The target is an anti-sigma factor from Verrucomicrobiota. Its binding site is a face of beta strands, rich in aromatic and aliphatic side chains and bordered by polar loops.

Target sequence: MASSDQHTVKPWLDAKLDFAPVVVDLASDGFPLVGGRLDYLDNRPVAALVYQRRKHFINVFAWPAESGTTGTTKTMTRQGYHLLHWVNSDINYWAVSDISDNELQTFKRSFEQQIPPH

Starting nanobody sequence: QVQLVESGGGLVQAGGSLRLSCAASGSVSKIESVGWYRQAPGKERELVAAINKILDLTYYADSVKGRFTISRDNAKNTVYLQMNSLKPEDTAVYYCAASLVTSPAQYWGQGTQVTVSS

Residues are numbered sequentially along each chain, and all mutations are in the binder. At the start, its CDR2 loop lies against target Y40 to N43, F61, Y81 and W94, while CDR1 reaches target N59 and F61, and CDR3 meets target F57, Y81 and V96. Each design alters the parent sequence, meaning the best one so far. All structures and binding effects here are computed estimates, untested by experiment.

## Design 1: Y59->L

Does Y59->L in CDR2 cost affinity for the target?

Prediction: Yes, a large loss is expected. Binder Y59 rests against target Y40 and N43, and with leucine the nanobody cannot be placed reliably. The flat ring may supply a fit that a branched side chain cannot.

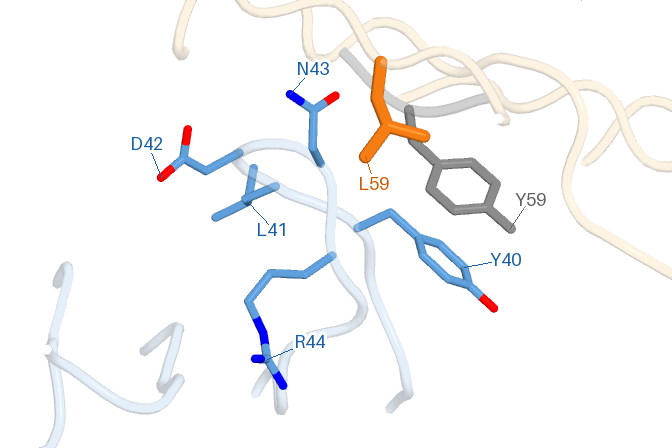
Y59->L beside target Y40, N43 and R44, with the old side chain gray, the new one orange and target residues blue. Each close-up shows one of several predicted models, with close polar atoms joined by dashes; the text goes by what most predictions agree on, which may be fewer bonds.

## Design 2: E32->L

Is E32->L in CDR1 an improvement or a regression?

Prediction: An improvement in modeled binding, and it joins the parent sequence. Glutamate hydrogen bonds to target N59 and touches F61; leucine lies against both. Binder K53 and V101 gain backbone hydrogen bonds to target Q79 and N59, respectively. Leucine probably suits this aromatic neighborhood because it avoids burying a charge.

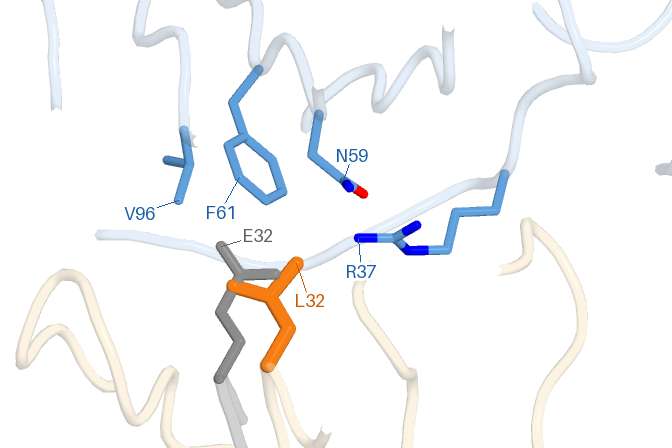
E32->L near target N59, F61 and V96.

## Design 3: L55->H

Does L55->H in CDR2 make a stronger binder?

Prediction: No, it is predicted to be far weaker. Binder L55 sits among target L41, F61, L83 and W94, whereas the variant has no dependable bound arrangement. Polar histidine is likely a poor match for this hydrophobic patch.

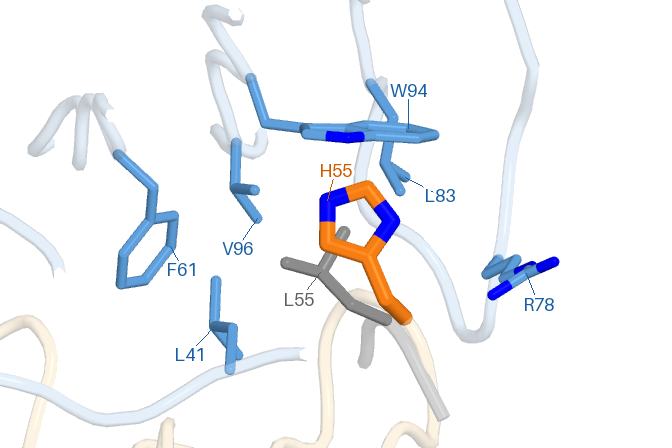
L55->H laid onto the parent's pose, with target L41, F61, L83 and W94.

## Design 4: N52->G

Does the CDR2 variant N52->G lose affinity?

Prediction: Yes, computed affinity falls sharply. Asparagine touches target L41, while glycine makes no lasting contact. Backbone hydrogen bonds also vanish between binder L55 and target R78, and from binder T58 and Y60 to target N43. This suggests that N52 holds the loop in shape.

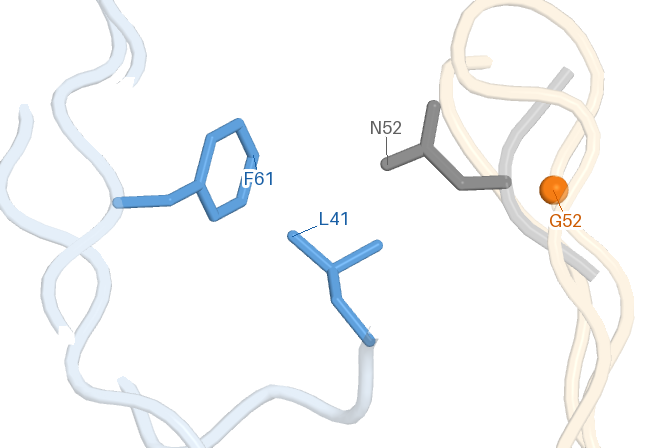
N52->G beside target L41 and F61.

## Design 5: S103->K

Does S103->K in CDR3 improve binding or set it back?

Prediction: It sets modeled binding back. Both side chains only graze target R37 and V50, so the contacts do not explain the loss. Repulsion between lysine and that arginine is one possibility.

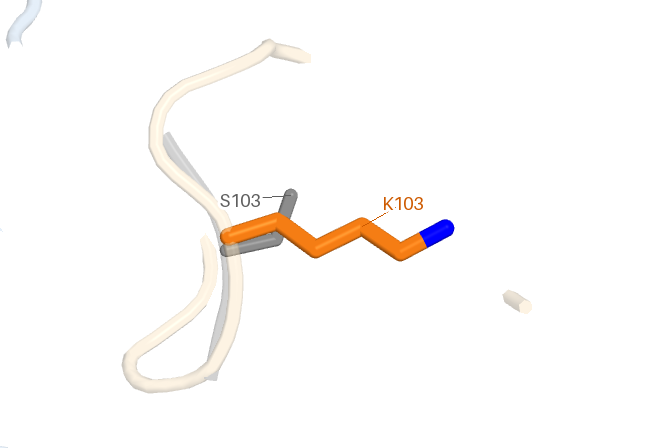
S103->K, with no target residue close enough to draw.

## Design 6: L32->Y and N52->S

Do L32->Y in CDR1 and N52->S in CDR2 strengthen binding?

Prediction: No, much weaker binding is expected. In the parent, binder L32 meets target N59 and F61, and binder N52 meets target L41. The variant's placement is too uncertain to assign contacts, and either mutation could be responsible.

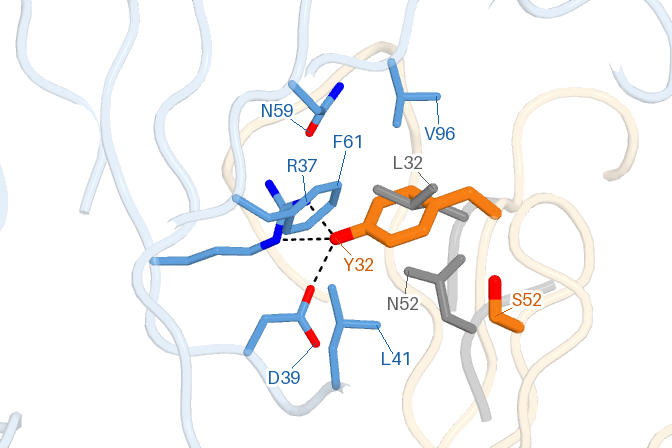
L32->Y and N52->S near target L41, N59 and F61.

## Design 7: S99->Y

Is affinity lost with S99->Y in CDR3?

Prediction: No, predicted affinity rises, and the mutation is carried forward. Both residues contact target R37, but tyrosine may offer its charged group a broader, aromatic surface. Nearby, binder P104 leaves target M1 and A2 and gains contact with target F57.

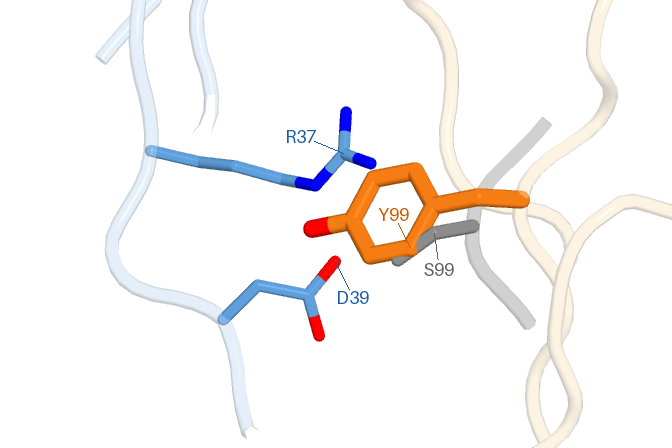
S99->Y beside target R37 and D39.

## Design 8: L32->W

Is L32->W in CDR1 a step forward or back?

Prediction: A large step back in computed binding. Tryptophan keeps target F61, trades N59 for V96 and hydrogen bonds to D39. However, binder I54 loses target Q79 and L83, and binder L55 loses target L41. The bulky ring seems to gain its contacts at CDR2's expense.

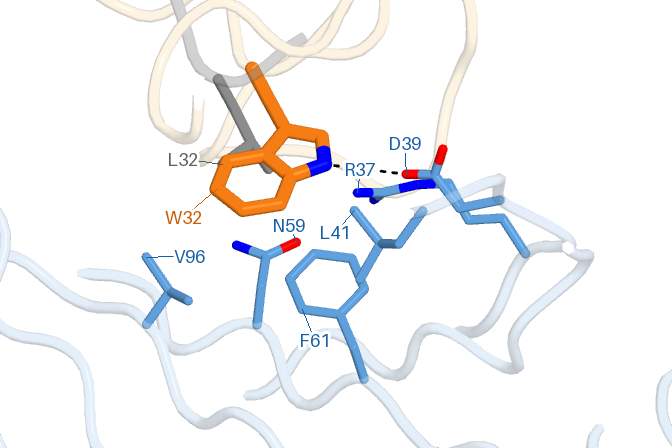
L32->W among target D39, N59, F61 and V96.

## Design 9: Y59->L

With L32 and Y99 in the parent sequence, does Y59->L give a stronger binder?

Prediction: No, it models as far weaker. Leucine reaches target Y40, N43 and R44, as tyrosine does, but the backbone hydrogen bond between binder T58 and target D42 disappears. The ring may help align the neighboring backbone.

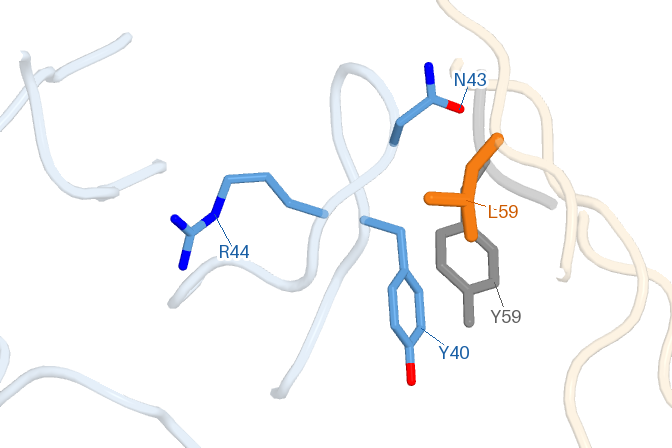
Y59->L against target Y40, N43 and R44.

## Design 10: L100->P

Does L100->P in CDR3 reduce affinity?

Prediction: No, predicted affinity is about the same, and the parent sequence stays. Leucine only brushes target N59, and proline brushes target R37 and N59. So peripheral a side chain probably contributes little.

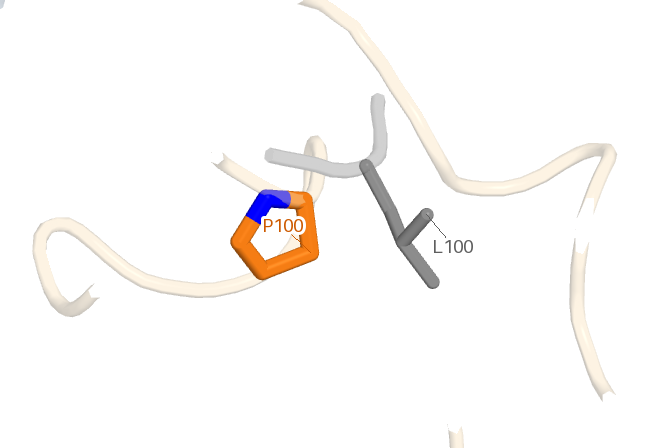
L100->P, with no target residue near enough to show.

## Design 11: Y59->R

Is Y59->R in CDR2 an improvement or a regression?

Prediction: A large regression in modeled binding. Arginine keeps target Y40 and N43 but loses R44, and binder T58 loses its hydrogen bond to target D42. Like charges may repel, though the leucine result suggests that losing the ring is costly in itself.

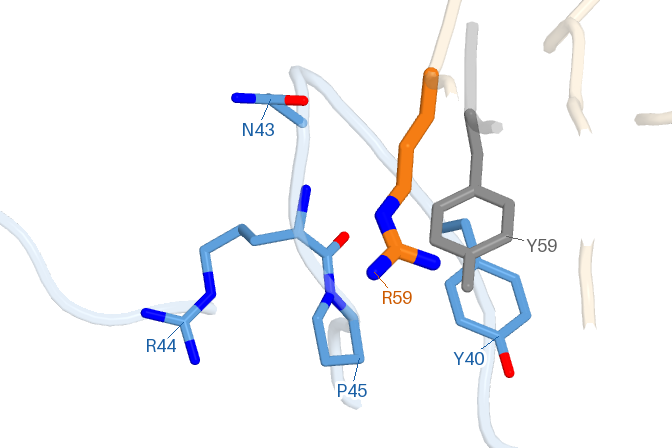
Y59->R near target Y40, N43, R44 and P45.

## Design 12: L55->Y and V101->N

Is the variant with L55->Y in CDR2 and V101->N in CDR3 a stronger binder?

Prediction: No, it is expected to be far weaker. Binder residue 55 leaves target L41 and F61 for M76 and L83. Binder residue 101 gains a hydrogen bond to target Y81 but loses target V96. Both changes plausibly disrupt hydrophobic packing, and their effects cannot be separated.

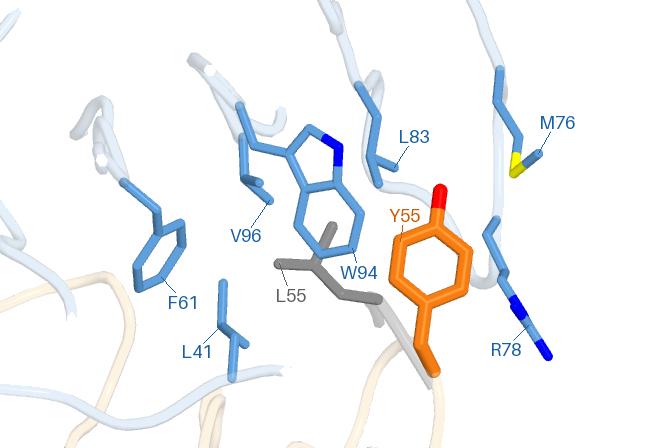
L55->Y among target F61, M76, R78, L83 and W94.

## Design 13: N52->F and T102->G

Do N52->F in CDR2 and T102->G in CDR3 cost affinity?

Prediction: Yes, the computed loss is large. Phenylalanine keeps target L41 and adds F61, while binder L32 loses F61 and binder K53 and I54 lose backbone hydrogen bonds. Binder residue 102 makes only glancing contact either way. Crowding by the ring is plausible, but glycine's flexibility could also contribute.

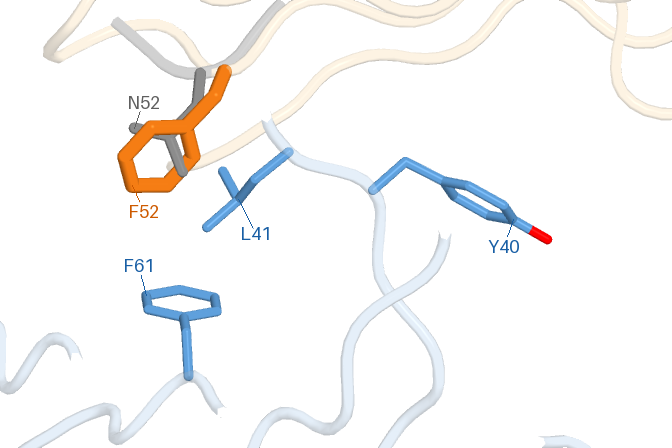
N52->F beside target Y40, L41 and F61.

## Design 14: Y59->F

Does Y59->F in CDR2 help or hurt binding?

Prediction: Neither; it models on par with the parent sequence, which is retained. Phenylalanine preserves the contacts with target Y40, N43 and R44, suggesting that the ring matters and the hydroxyl is dispensable.

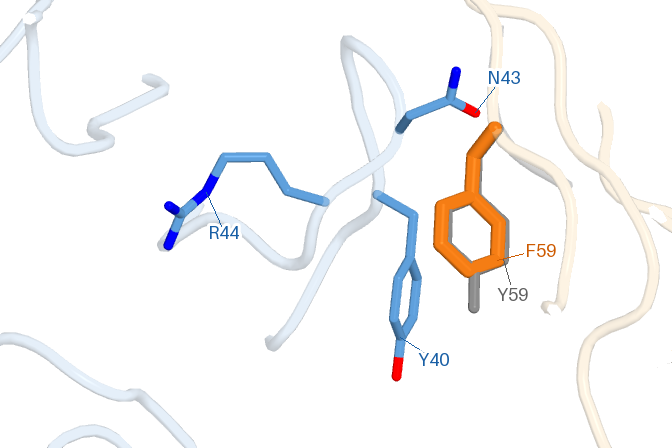
Y59->F against target Y40, N43 and R44.

## Design 15: I54->L and Y99->V

Do I54->L in CDR2 and Y99->V in CDR3 tighten binding?

Prediction: No, predicted binding is much weaker. Binder residue 54 loses target L83 and V96, and its neighbor L55 loses target F61 and a hydrogen bond to R78. Valine still touches target R37. Altered branching at 54, the missing ring at 99, or both may be responsible.

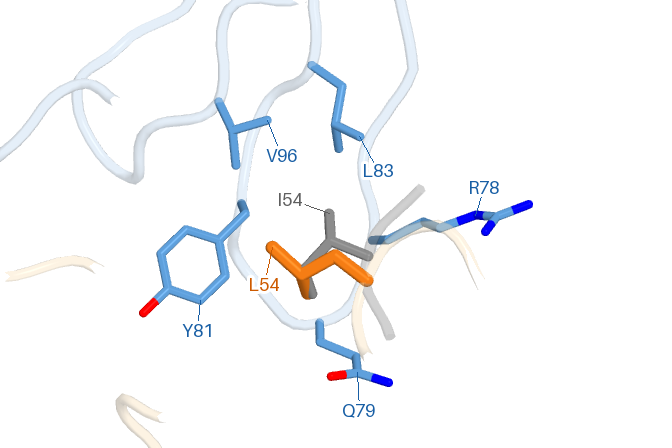
I54->L near target Q79, Y81, L83 and V96.

## Design 16: Y59->K and T102->E

Is affinity lost with Y59->K in CDR2 and T102->E in CDR3?

Prediction: Yes, a steep drop is expected. Lysine retains target Y40, N43 and R44, and glutamate meets target F57 more fully than threonine does. Yet binder T58 again loses its hydrogen bond to target D42. This echoes other nonaromatic replacements of binder Y59, although the glutamate may share the blame.

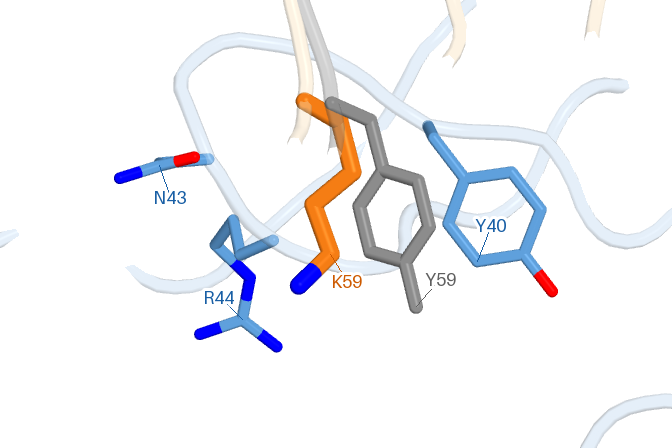
Y59->K beside target Y40, N43 and R44.

## Design 17: L55->I and P104->I

Are L55->I in CDR2 and P104->I in CDR3 together an improvement or a regression?

Prediction: An improvement in computed binding, and both enter the parent sequence. Binder residue 55 keeps target F61 and W94 while exchanging L41 for V96. Binder residue 104 moves from target V34 and F57 to G35, G36 and V50. Isoleucine may cover the surface those glycines leave open, but neither mutation can be credited alone.

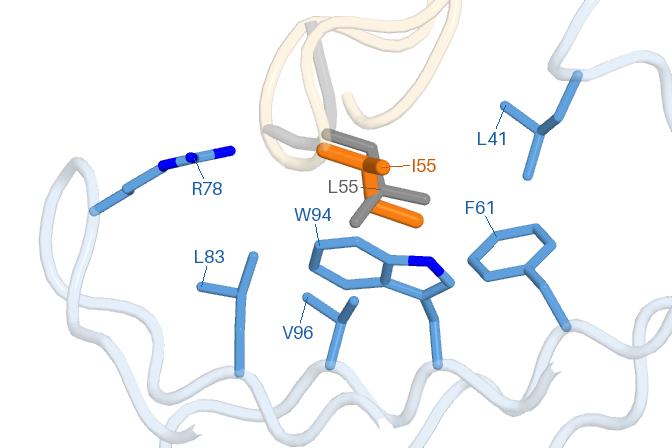
L55->I among target L41, F61, W94 and V96.

## Design 18: Y59->F

With I55 and I104 in place, does Y59->F make a stronger binder?

Prediction: No, it is predicted to bind about as well, and tyrosine stays. Either ring lies against target Y40, N43 and R44, again implying little role for the hydroxyl.

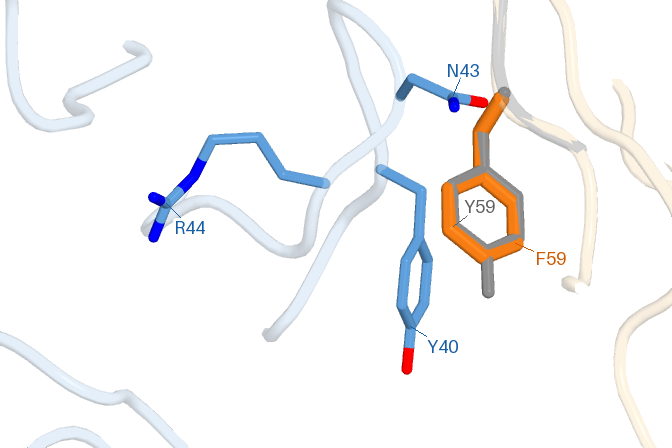
Y59->F near target Y40, N43 and R44.

## What the target favors

The best design carries E32->L, L55->I, S99->Y and P104->I, and is predicted to bind far better than the starting nanobody.

Final sequence: QVQLVESGGGLVQAGGSLRLSCAASGSVSKILSVGWYRQAPGKERELVAAINKIIDLTYYADSVKGRFTISRDNAKNTVYLQMNSLKPEDTAVYYCAAYLVTSIAQYWGQGTQVTVSS

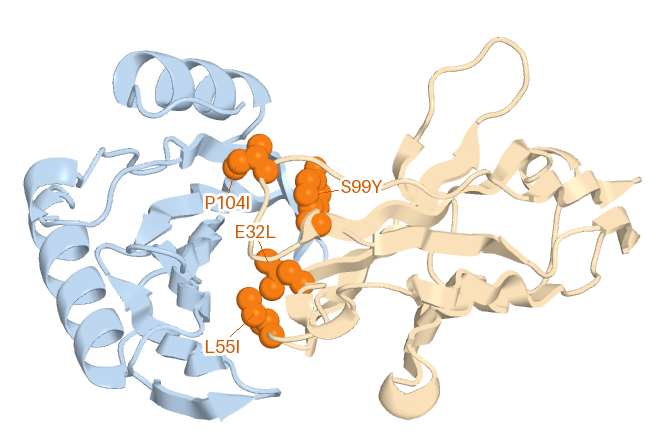
The final complex, with the target pale blue, the binder pale orange and side chains that differ from the start as orange spheres.

The predictions favor an interface built around CDR2. Binder I54 and I55, with L32 from CDR1, place medium-sized aliphatic side chains over target F61, Y81, L83, W94 and V96. Binder position 59 does best with tyrosine or phenylalanine against target Y40, N43 and R44. That ring and binder N52 appear to support the backbone hydrogen bonds to the target's D42 and N43 loop. In CDR3, the models favor Y99 against target R37 and, as tested alongside I55, I104 over target G35, G36 and V50.

The predictions argue against glutamate or tryptophan at binder position 32, glycine at 52, histidine at 55, nonaromatic residues at 59 and lysine at 103. Bulky rings at 52 and 55 are also suspect, though seen only in paired mutations. Above all, the models favor side chains that fit the hydrophobic face while leaving CDR2's backbone hydrogen bonds intact.